The target was a hemerythrin-like domain-containing protein from Pseudomonadota.

Target sequence: MGLVWREQLSVGNNVIDSDHRYLIEIINRVEESMAAKDRRALAAALDDLAQYSQVHFDREEKIAAAVGYAQVPNLNESHRQLFEKLGQMRSEFDAVGAEWSLEAAEHFTRFLRNWLIDHVIKEDLLMKPVLQKYSPSFDPR

Starting nanobody, numbered sequentially along the chain: EVQLVESGGGLVQAGGSLRLSCVASGIDISNNVLAWYRQPPGNERDWVATIFKTHTNYADSVKGRFTVSRDNAKNTLYLQMNSLEPEDTATYYCWDAKNSIWGQGTLVTVSS

Co-folded model of the target and the binder:
């Protein structure tokens, strides 16, 4: 069973929330590709996750700055650490080789779910009080 | 090589004004998130002001007294500080989000 968007994950900004919904979709594709043992689809989904995460982190930092979130440098550092963790996970998976056990698939699935929750719950929800002072459609780009 | 260099700090009497500059090299700041932070002696860094494009935001303690701005042609970020108080004494740092870099800081001392 994959990750499901829940309204309690909303930070009150449509751009950020839309990105989080799409990250959930990508993570579910990784999990599906692992379960199907489809290495080509898995590699494509992991590439999408890395590329989209960078675009999302940049966009989020710009929104945070425009609404006066005080801890933008902390957000920036957390994003760098999260991206580094994603790269480390990719290297671990590549080292597993062509076949992987159920235990390995469960490990990587748990890692990705925790990676997303750490980003949303421990980081982005801290911005909610400031973001709520603006229209949900606010986009300073 | 990406670099931020602050200048304009110094000693000023309470009630006075000072303008800080942060000159960026190796990057074009026009589309970056830029900020000023300050570190009072013996304390943690505190946020002062942020600018992204035309959006500016300020800490409550400086609102109405400080103005952040930039000159894209000179690739420079500014902080105009008016009605300075002894509590404004700190080392002031500029910060660029895209490159995750800080300047080296410029010391502002406000005497009573």
């Amino acid at each position: 069973m994959g990750l499901v968007w829940r309204e309690q994950l909303s930070v009150g900004n449509n751009v950020i929330d839309s990105d989080h919904r799409y990250l959930i979709e990508i993570i579910n594709r990784v999990e599906e590709s692992m379960a199907a043992k489809d290495r080509r689809a898995l590699a494509a989904a992991l590439d999408d996750l890395a590329q989209y995460s960078q675009v999302h982190f940049d966009r989020e930092e710009k929104i945070a700055a425009a609404v006066g979130y005080a801890q933008v440098p902390n957000l920036n550092e957390s994003h760098r650490q999260l991206f580094e963790k994603l790269g480390q996970m990719r290297s671990e998976f590549d080292a597993v080789g062509a076949e992987w056990s159920l235990e390995a698939a469960e490990h990587f699935t748990r890692f990705l779910r925790n990676w997303l929750i750490d980003h949303v719950i421990k980081e982005d929800l801290l911005m909610k009080p400031v973001l709520q002072k603006y229209s949900p459609s606010f986009d300073p780009r | 090589e990406v670099q931020l260099v602050e200048s304009g700090g110094g000693l000023v009497q309470a009630g006075g004004s000072l303008r800080l500059s942060c000159v960026a090299s190796g990057i074009d700041i026009s589309n970056n998130v830029l900020a000023w932070y300050r570190q009072p002696p013996g304390n943690e860094r505190d946020w002062v002001a942020t600018i992204f494009k035309t959006h500016t935001n300020y800490a409550d303690s400086v609102k109405g007294r400080f103005t952040v701005s930039r000159d894209n042609a000179k690739n420079t970020l500014y902080l105009q500080m008016n009605s300075l108080e002894p509590e404004d004494t700190a080392t002031y740092y500029c910060w660029d989000a895209k490159n995750s870099i800080w300047g080296q800081g410029t010391l502002v001392t406000v005497s009573s």

Every structure and effect on binding here was predicted computationally, not measured.

The first design changed alanine 97 to threonine in CDR3 and, set against the starting nanobody, was predicted to be a far weaker binder. The backbone of Ala97 had hydrogen bonded to the target's Asn76, whereas the threonine version could not be placed reliably on the target. Threonine branches right next to the backbone, so it may have crowded this spot or bent the loop.

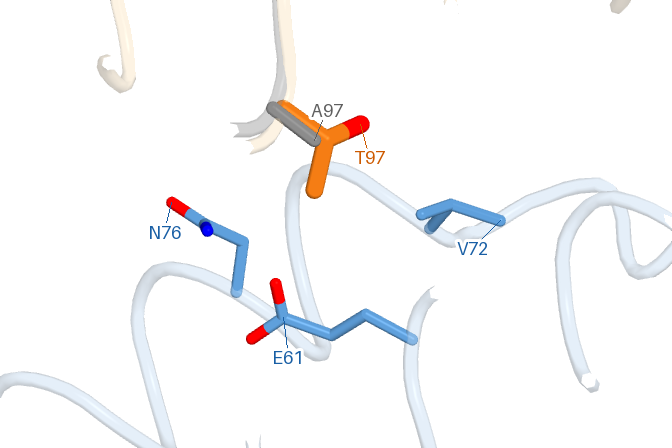
Alanine 97 to threonine, overlaid on the earlier pose, with the old side chain in gray, the new one in orange and target residues Glu61, Val72 and Asn76 in blue. The close-ups each come from a single predicted structure, whose polar contacts are dashed; the text goes by what most predictions agree on, which may be fewer bonds.

With alanine 97 to histidine included instead, the binder was expected to outbind the starting nanobody. His97 lay against the target's Glu61 and hydrogen bonded to it, replacing the backbone bond to Asn76. Elsewhere, the binder's Asn57 lost its bond to the backbone of target Ala65. A histidine ring can donate a hydrogen bond to a carboxylate, and that pairing probably outweighed the losses. This design became the current lead, and His97 was carried forward.

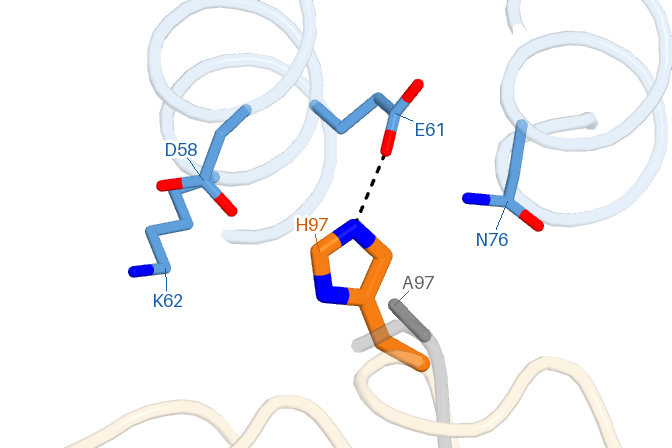
Alanine 97 to histidine, with target residues Asp58, Glu61, Lys62 and Asn76.

The next design tried tryptophan 95 to tyrosine in CDR3, and modelled binding dropped sharply from the current lead. Trp95 had rested on the target's Val72, Pro73 and Asn76, and with tyrosine no dependable complex emerged. Tyrosine is still aromatic, but its smaller ring and polar tip may have covered that largely nonpolar patch poorly.

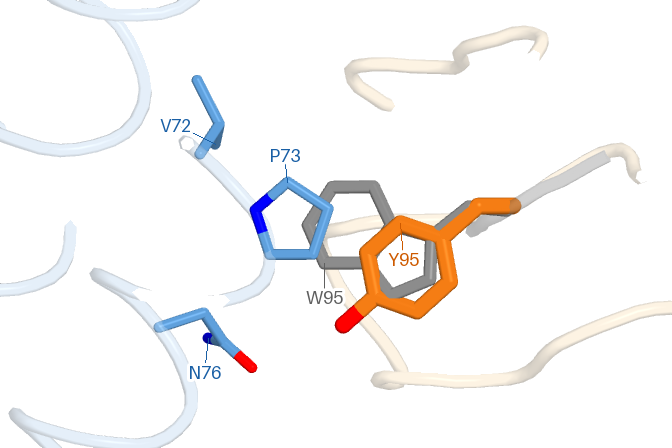
Tryptophan 95 to tyrosine, overlaid on the earlier pose, with target residues Val72, Pro73 and Asn76.

Under histidine 55 to tyrosine together with serine 100 to tyrosine, predicted affinity moved far downward. In the current lead, His55 in CDR2 sat against the target's Ala66, Phe138 and Pro140, while Ser100 in CDR3 hydrogen bonded to target Asn76 and touched Arg80. The variant had no trustworthy placement. Both changes added bulk at contact sites, and this design alone could not show which did the damage.

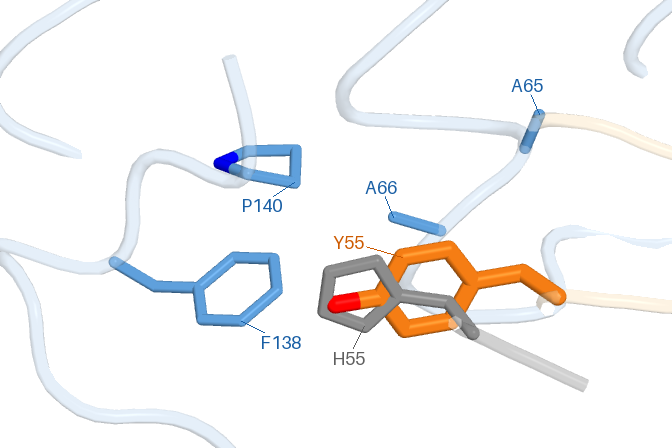
Histidine 55 to tyrosine, with target residues Ala65, Ala66, Phe138 and Pro140.

In the design pairing phenylalanine 52 to tryptophan with tryptophan 95 to tyrosine, the computed association was far weaker than in the current lead. Phe52 in CDR2 had lain against the target's Lys62 and Pro140, and Trp95 against the patch around Pro73, but the new arrangement was too uncertain to read. Tyr95 had already been very costly alone, so all this showed about Trp52 was that it did not rescue the design.

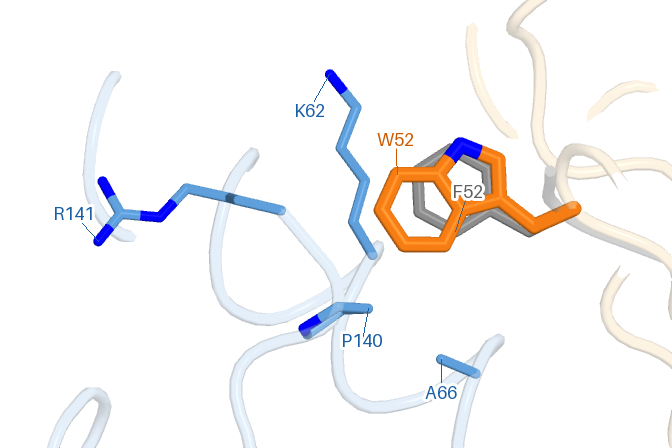
Phenylalanine 52 to tryptophan, overlaid on the earlier pose, with target residues Lys62, Ala66, Pro140 and Arg141.

The serine 100 to arginine variant, set against the current lead, was a far weaker binder in the prediction. Serine had offered a small hydroxyl to the target's Asn76 while fitting beside Arg80. Arginine gave no convincing complex. It would put a long, positive side chain next to a positive target residue, so crowding and repulsion were both plausible causes.

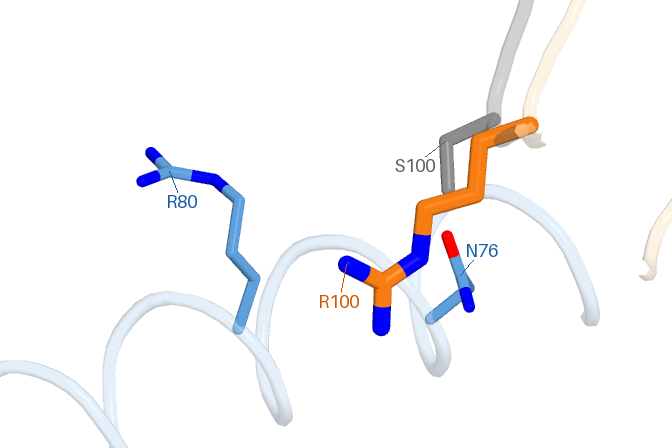
Serine 100 to arginine, with target residues Asn76 and Arg80.

With tryptophan 95 to leucine, the binder was expected to underperform the current lead. Leu95 kept no consistent contact with the target, where tryptophan had covered Val72, Pro73 and Asn76, and the nanobody sat in a different pose. Taken with the tyrosine result, this suggested that neither an aromatic ring nor a hydrophobic side chain was enough in itself, and that the broad indole mattered.

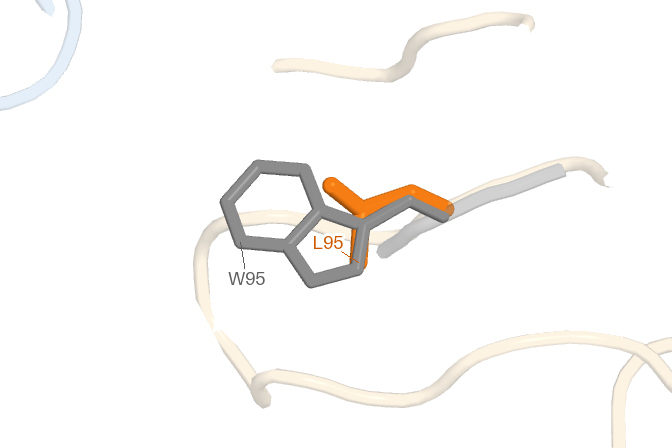
Tryptophan 95 to leucine, with the old binder overlaid on the new pose and no target residue near enough to draw.

Lysine 53 to tryptophan was tried in CDR2, and predicted binding fell steeply. Lys53 had only grazed the target's Pro140 and Arg141, yet the variant could not be positioned with any certainty. Such light contacts did not explain so large a loss. One possibility was that a bulky ring disturbed the loop, which also carries the binder's Phe52 and His55.

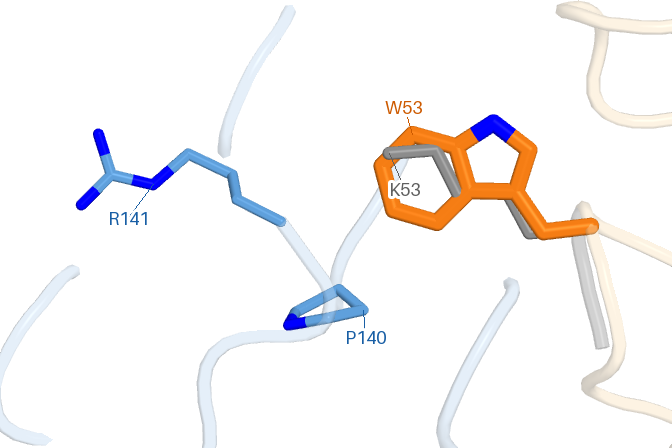
Lysine 53 to tryptophan, overlaid on the earlier pose, with target residues Pro140 and Arg141.

Under valine 33 to threonine in CDR1, computed affinity moved far below that of the current lead. Val33 had nestled against the target's Lys62 and Ala65, and the threonine design had no reliable binding mode. The two side chains are nearly the same shape, but threonine swaps a methyl for a hydroxyl. The likely cost was burying that polar group against nonpolar surface without a partner.

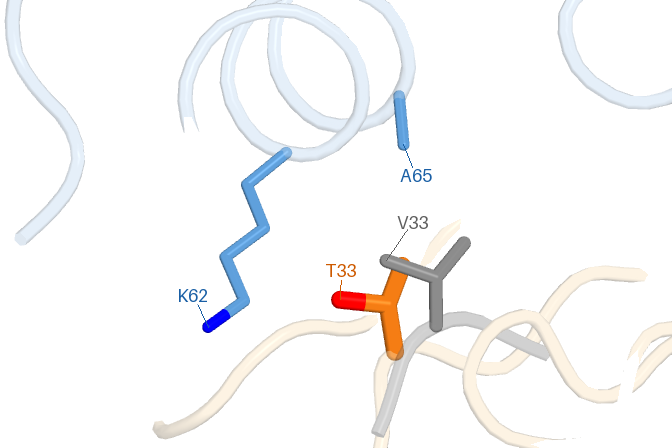
Valine 33 to threonine, with target residues Lys62 and Ala65.

In the phenylalanine 52 to glutamate variant, the modelled hold on the target was far weaker than in the current lead. The ring had leaned on the target's Lys62 and Pro140, and without it no credible complex formed. An acid near a lysine can look attractive, but much of a lysine side chain is hydrocarbon. That stretch and the proline ring apparently favored a flat, nonpolar face over a charge.

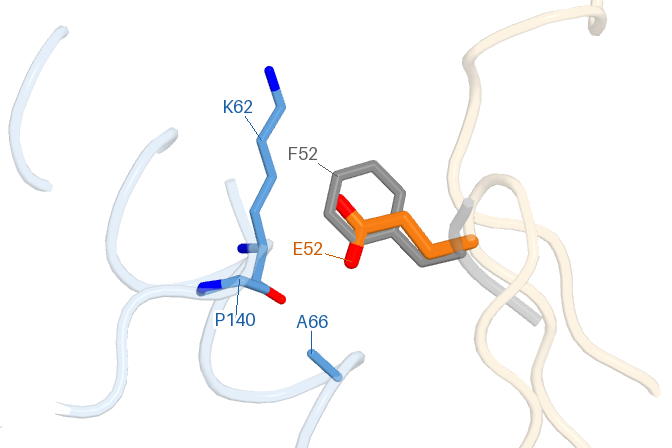
Phenylalanine 52 to glutamate, with target residues Lys62, Ala66 and Pro140.

A design combining phenylalanine 52 to leucine with serine 100 to aspartate was predicted to bind far more weakly than the current lead. Its placement was too doubtful to show what replaced the Phe52 contacts with target Lys62 and Pro140, or the Ser100 contacts with target Asn76 and Arg80. Leucine lacks the flat ring, and aspartate cannot donate a hydrogen bond as serine does. Either change, or both, could have been responsible.

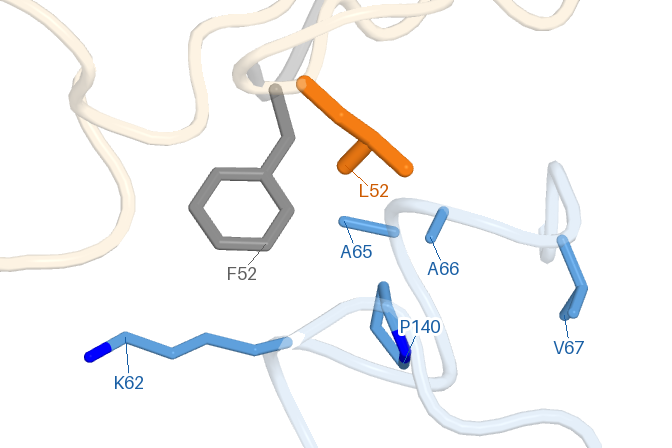
Phenylalanine 52 to leucine, overlaid on the earlier pose, with target residues Lys62, Ala65, Ala66, Val67 and Pro140.

Carrying lysine 53 to valine and serine 100 to glutamine, the binder was expected to fall far short of the current lead. Lys53 had brushed the end of the target chain and Ser100 had bonded to target Asn76, but the variant found no well-defined position. Glutamine may have been too long for the serine's place, or valine may have strained CDR2. The two effects could not be separated.

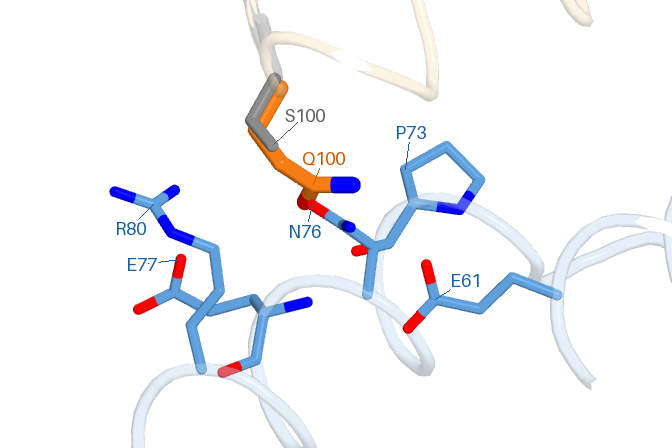
Serine 100 to glutamine, overlaid on the earlier pose, with target residues Glu61, Pro73, Asn76, Glu77 and Arg80.

Asparagine 57 to threonine was tried with serine 100 to asparagine, and modelled binding dropped. Asn57 in CDR2 had hydrogen bonded to the backbone of target Ala66 and touched Gly68, whereas Thr57 lay against Val67 and Gly68 without that bond. Asn100 kept the bond to target Asn76 and added one to Glu77, but rested on Asn76 instead of Arg80. The binder's Trp95 also lost its contact with Asn76. The new hydrogen bond apparently did not make up for what was lost, though neither change could be blamed alone.

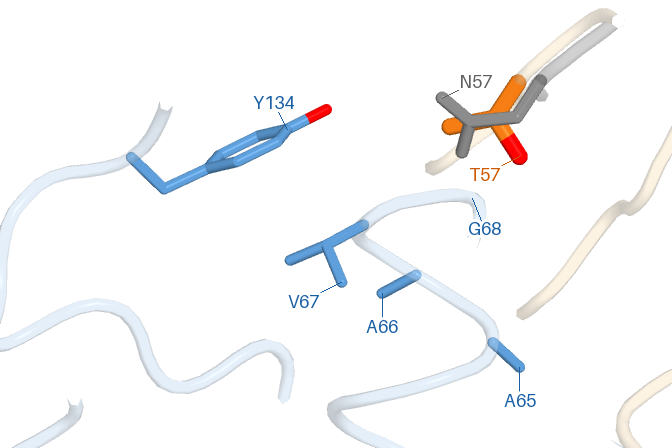
Asparagine 57 to threonine, with target residues Ala65, Ala66, Val67, Gly68 and Tyr134.

Under asparagine 57 to glycine alone, predicted affinity moved downward from the current lead. Gly57 made no lasting contact, giving up both the bond to the target's Ala66 backbone and the contact with Gly68. Both replacements at this position lacked that bond, which suggested that the asparagine amide was a useful anchor. Glycine may also have loosened the binder's backbone.

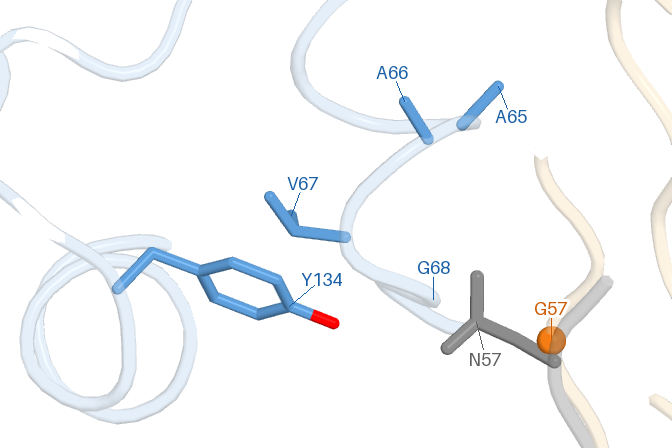
Asparagine 57 to glycine, with target residues Ala65, Ala66, Val67, Gly68 and Tyr134.

In the phenylalanine 52 to tyrosine variant, computed binding was stronger than in the current lead. Tyr52 lay against the same target residues, Lys62 and Pro140, so the contacts did not explain the gain. Tyrosine kept the flat ring that glutamate and leucine had lacked, and its hydroxyl may have suited a partly exposed site. This design, with Tyr52 and His97, became the current lead.

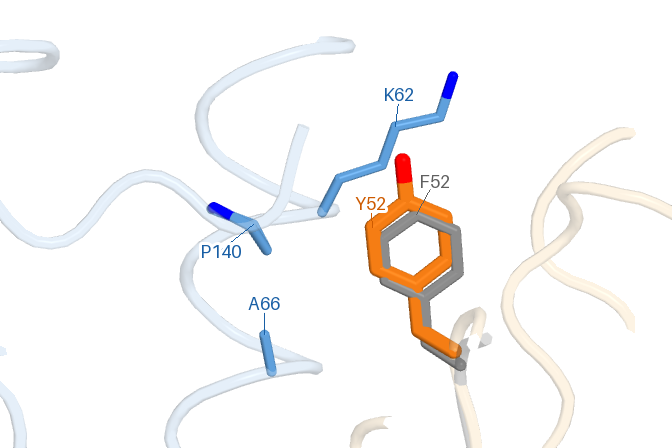
Phenylalanine 52 to tyrosine, with target residues Lys62, Ala66 and Pro140.

The lysine 98 to aspartate variant, set against that lead, was predicted to be a weaker binder. Lys98 in CDR3 had made no regular contact, while Asp98 formed a salt bridge with the target's Lys62. At the same time, the binder's His97 lost the contact it had with Lys62 in the current lead and touched target Asn76 instead. Exposed salt bridges often contribute little, and this one may have come at the price of a better arrangement around His97.

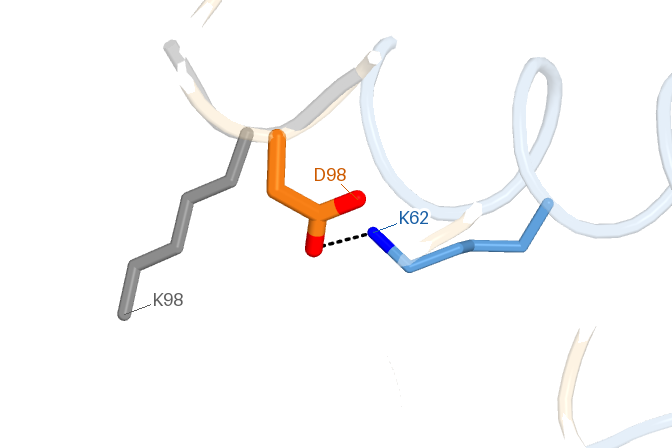
Lysine 98 to aspartate, with target residue Lys62.

With asparagine 31 to glutamine in CDR1, the binder was expected to underperform the current lead. Asn31 had just reached the target's Lys62, and Gln31, although longer, kept no stable contact. Again the binder's His97 traded target Lys62 for Asn76. Seeing the same shift in two designs predicted to be weaker hinted that the fit around Lys62 was sensitive to nearby changes.

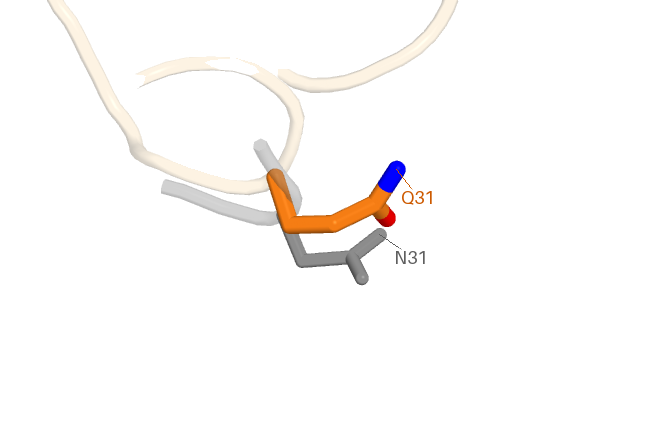
Asparagine 31 to glutamine, with no target residue near enough to draw.

Histidine 55 to tyrosine was tried with threonine 56 to isoleucine, both in CDR2, and modelled binding rose above the current lead. Like histidine, Tyr55 sat against the target's Ala66, Phe138 and Pro140, while position 56 made no persistent contact before or after. The binder's Ser100 lost a hydrogen bond that it had made to target Arg80 in the current lead. The larger ring may have covered the nonpolar patch better, or isoleucine may have steadied the strand, but neither change was tested alone. The result also pointed to Tyr100 as the likelier problem in the earlier design containing Tyr55. Both changes were kept.

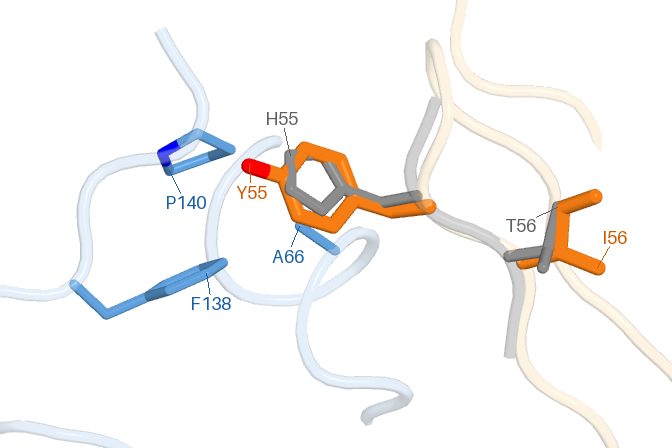
Histidine 55 to tyrosine and threonine 56 to isoleucine, with target residues Ala66, Phe138 and Pro140.

That design was the best overall. It carried Tyr52, Tyr55, Ile56 and His97, had a confidently modelled interface, and was predicted to bind far better than the starting nanobody.

Final sequence: EVQLVESGGGLVQAGGSLRLSCVASGIDISNNVLAWYRQPPGNERDWVATIYKTYINYADSVKGRFTVSRDNAKNTLYLQMNSLEPEDTATYYCWDHKNSIWGQGTLVTVSS

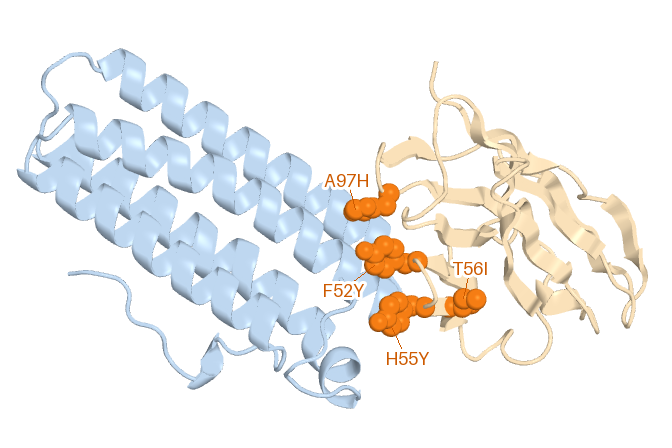
The whole final complex, with the target in pale blue, the binder in pale orange and the side chains that differ from the start as orange spheres.

For this target, the predictions favored aromatic rings on two largely nonpolar patches. Binder Trp95 covered target Val72, Pro73 and Asn76, with framework Tyr37 and Trp102 also against Pro73. Binder Tyr52 and Tyr55, the latter accompanied by Ile56, covered target Lys62, Ala66, Phe138 and Pro140. Between the patches, the binder's Val33 and Thr50 met target Ala65, its Trp47 met Gly68 and Ala70, and its Tyr37 bonded to the Ala70 backbone. Thr50 and the framework contacts were never varied, so their importance was untested.

The favored polar contacts were binder His97 to target Glu61, Asn57 to the Ala66 backbone and a small Ser100 to Asn76, with Lys53 reaching the Pro140 backbone in the final complex. On the binder, the predictions argued against shrinking Trp95, putting threonine at 33 or 97, removing the ring at 52 or the amide at 57, and placing tryptophan at 53. Every design that replaced Ser100 also fared worse, although only arginine was tested alone. Glutamine at 31 and aspartate at 98 were disfavored too, and acids placed near the target's Lys62 did less well than keeping the side chains that lay against it.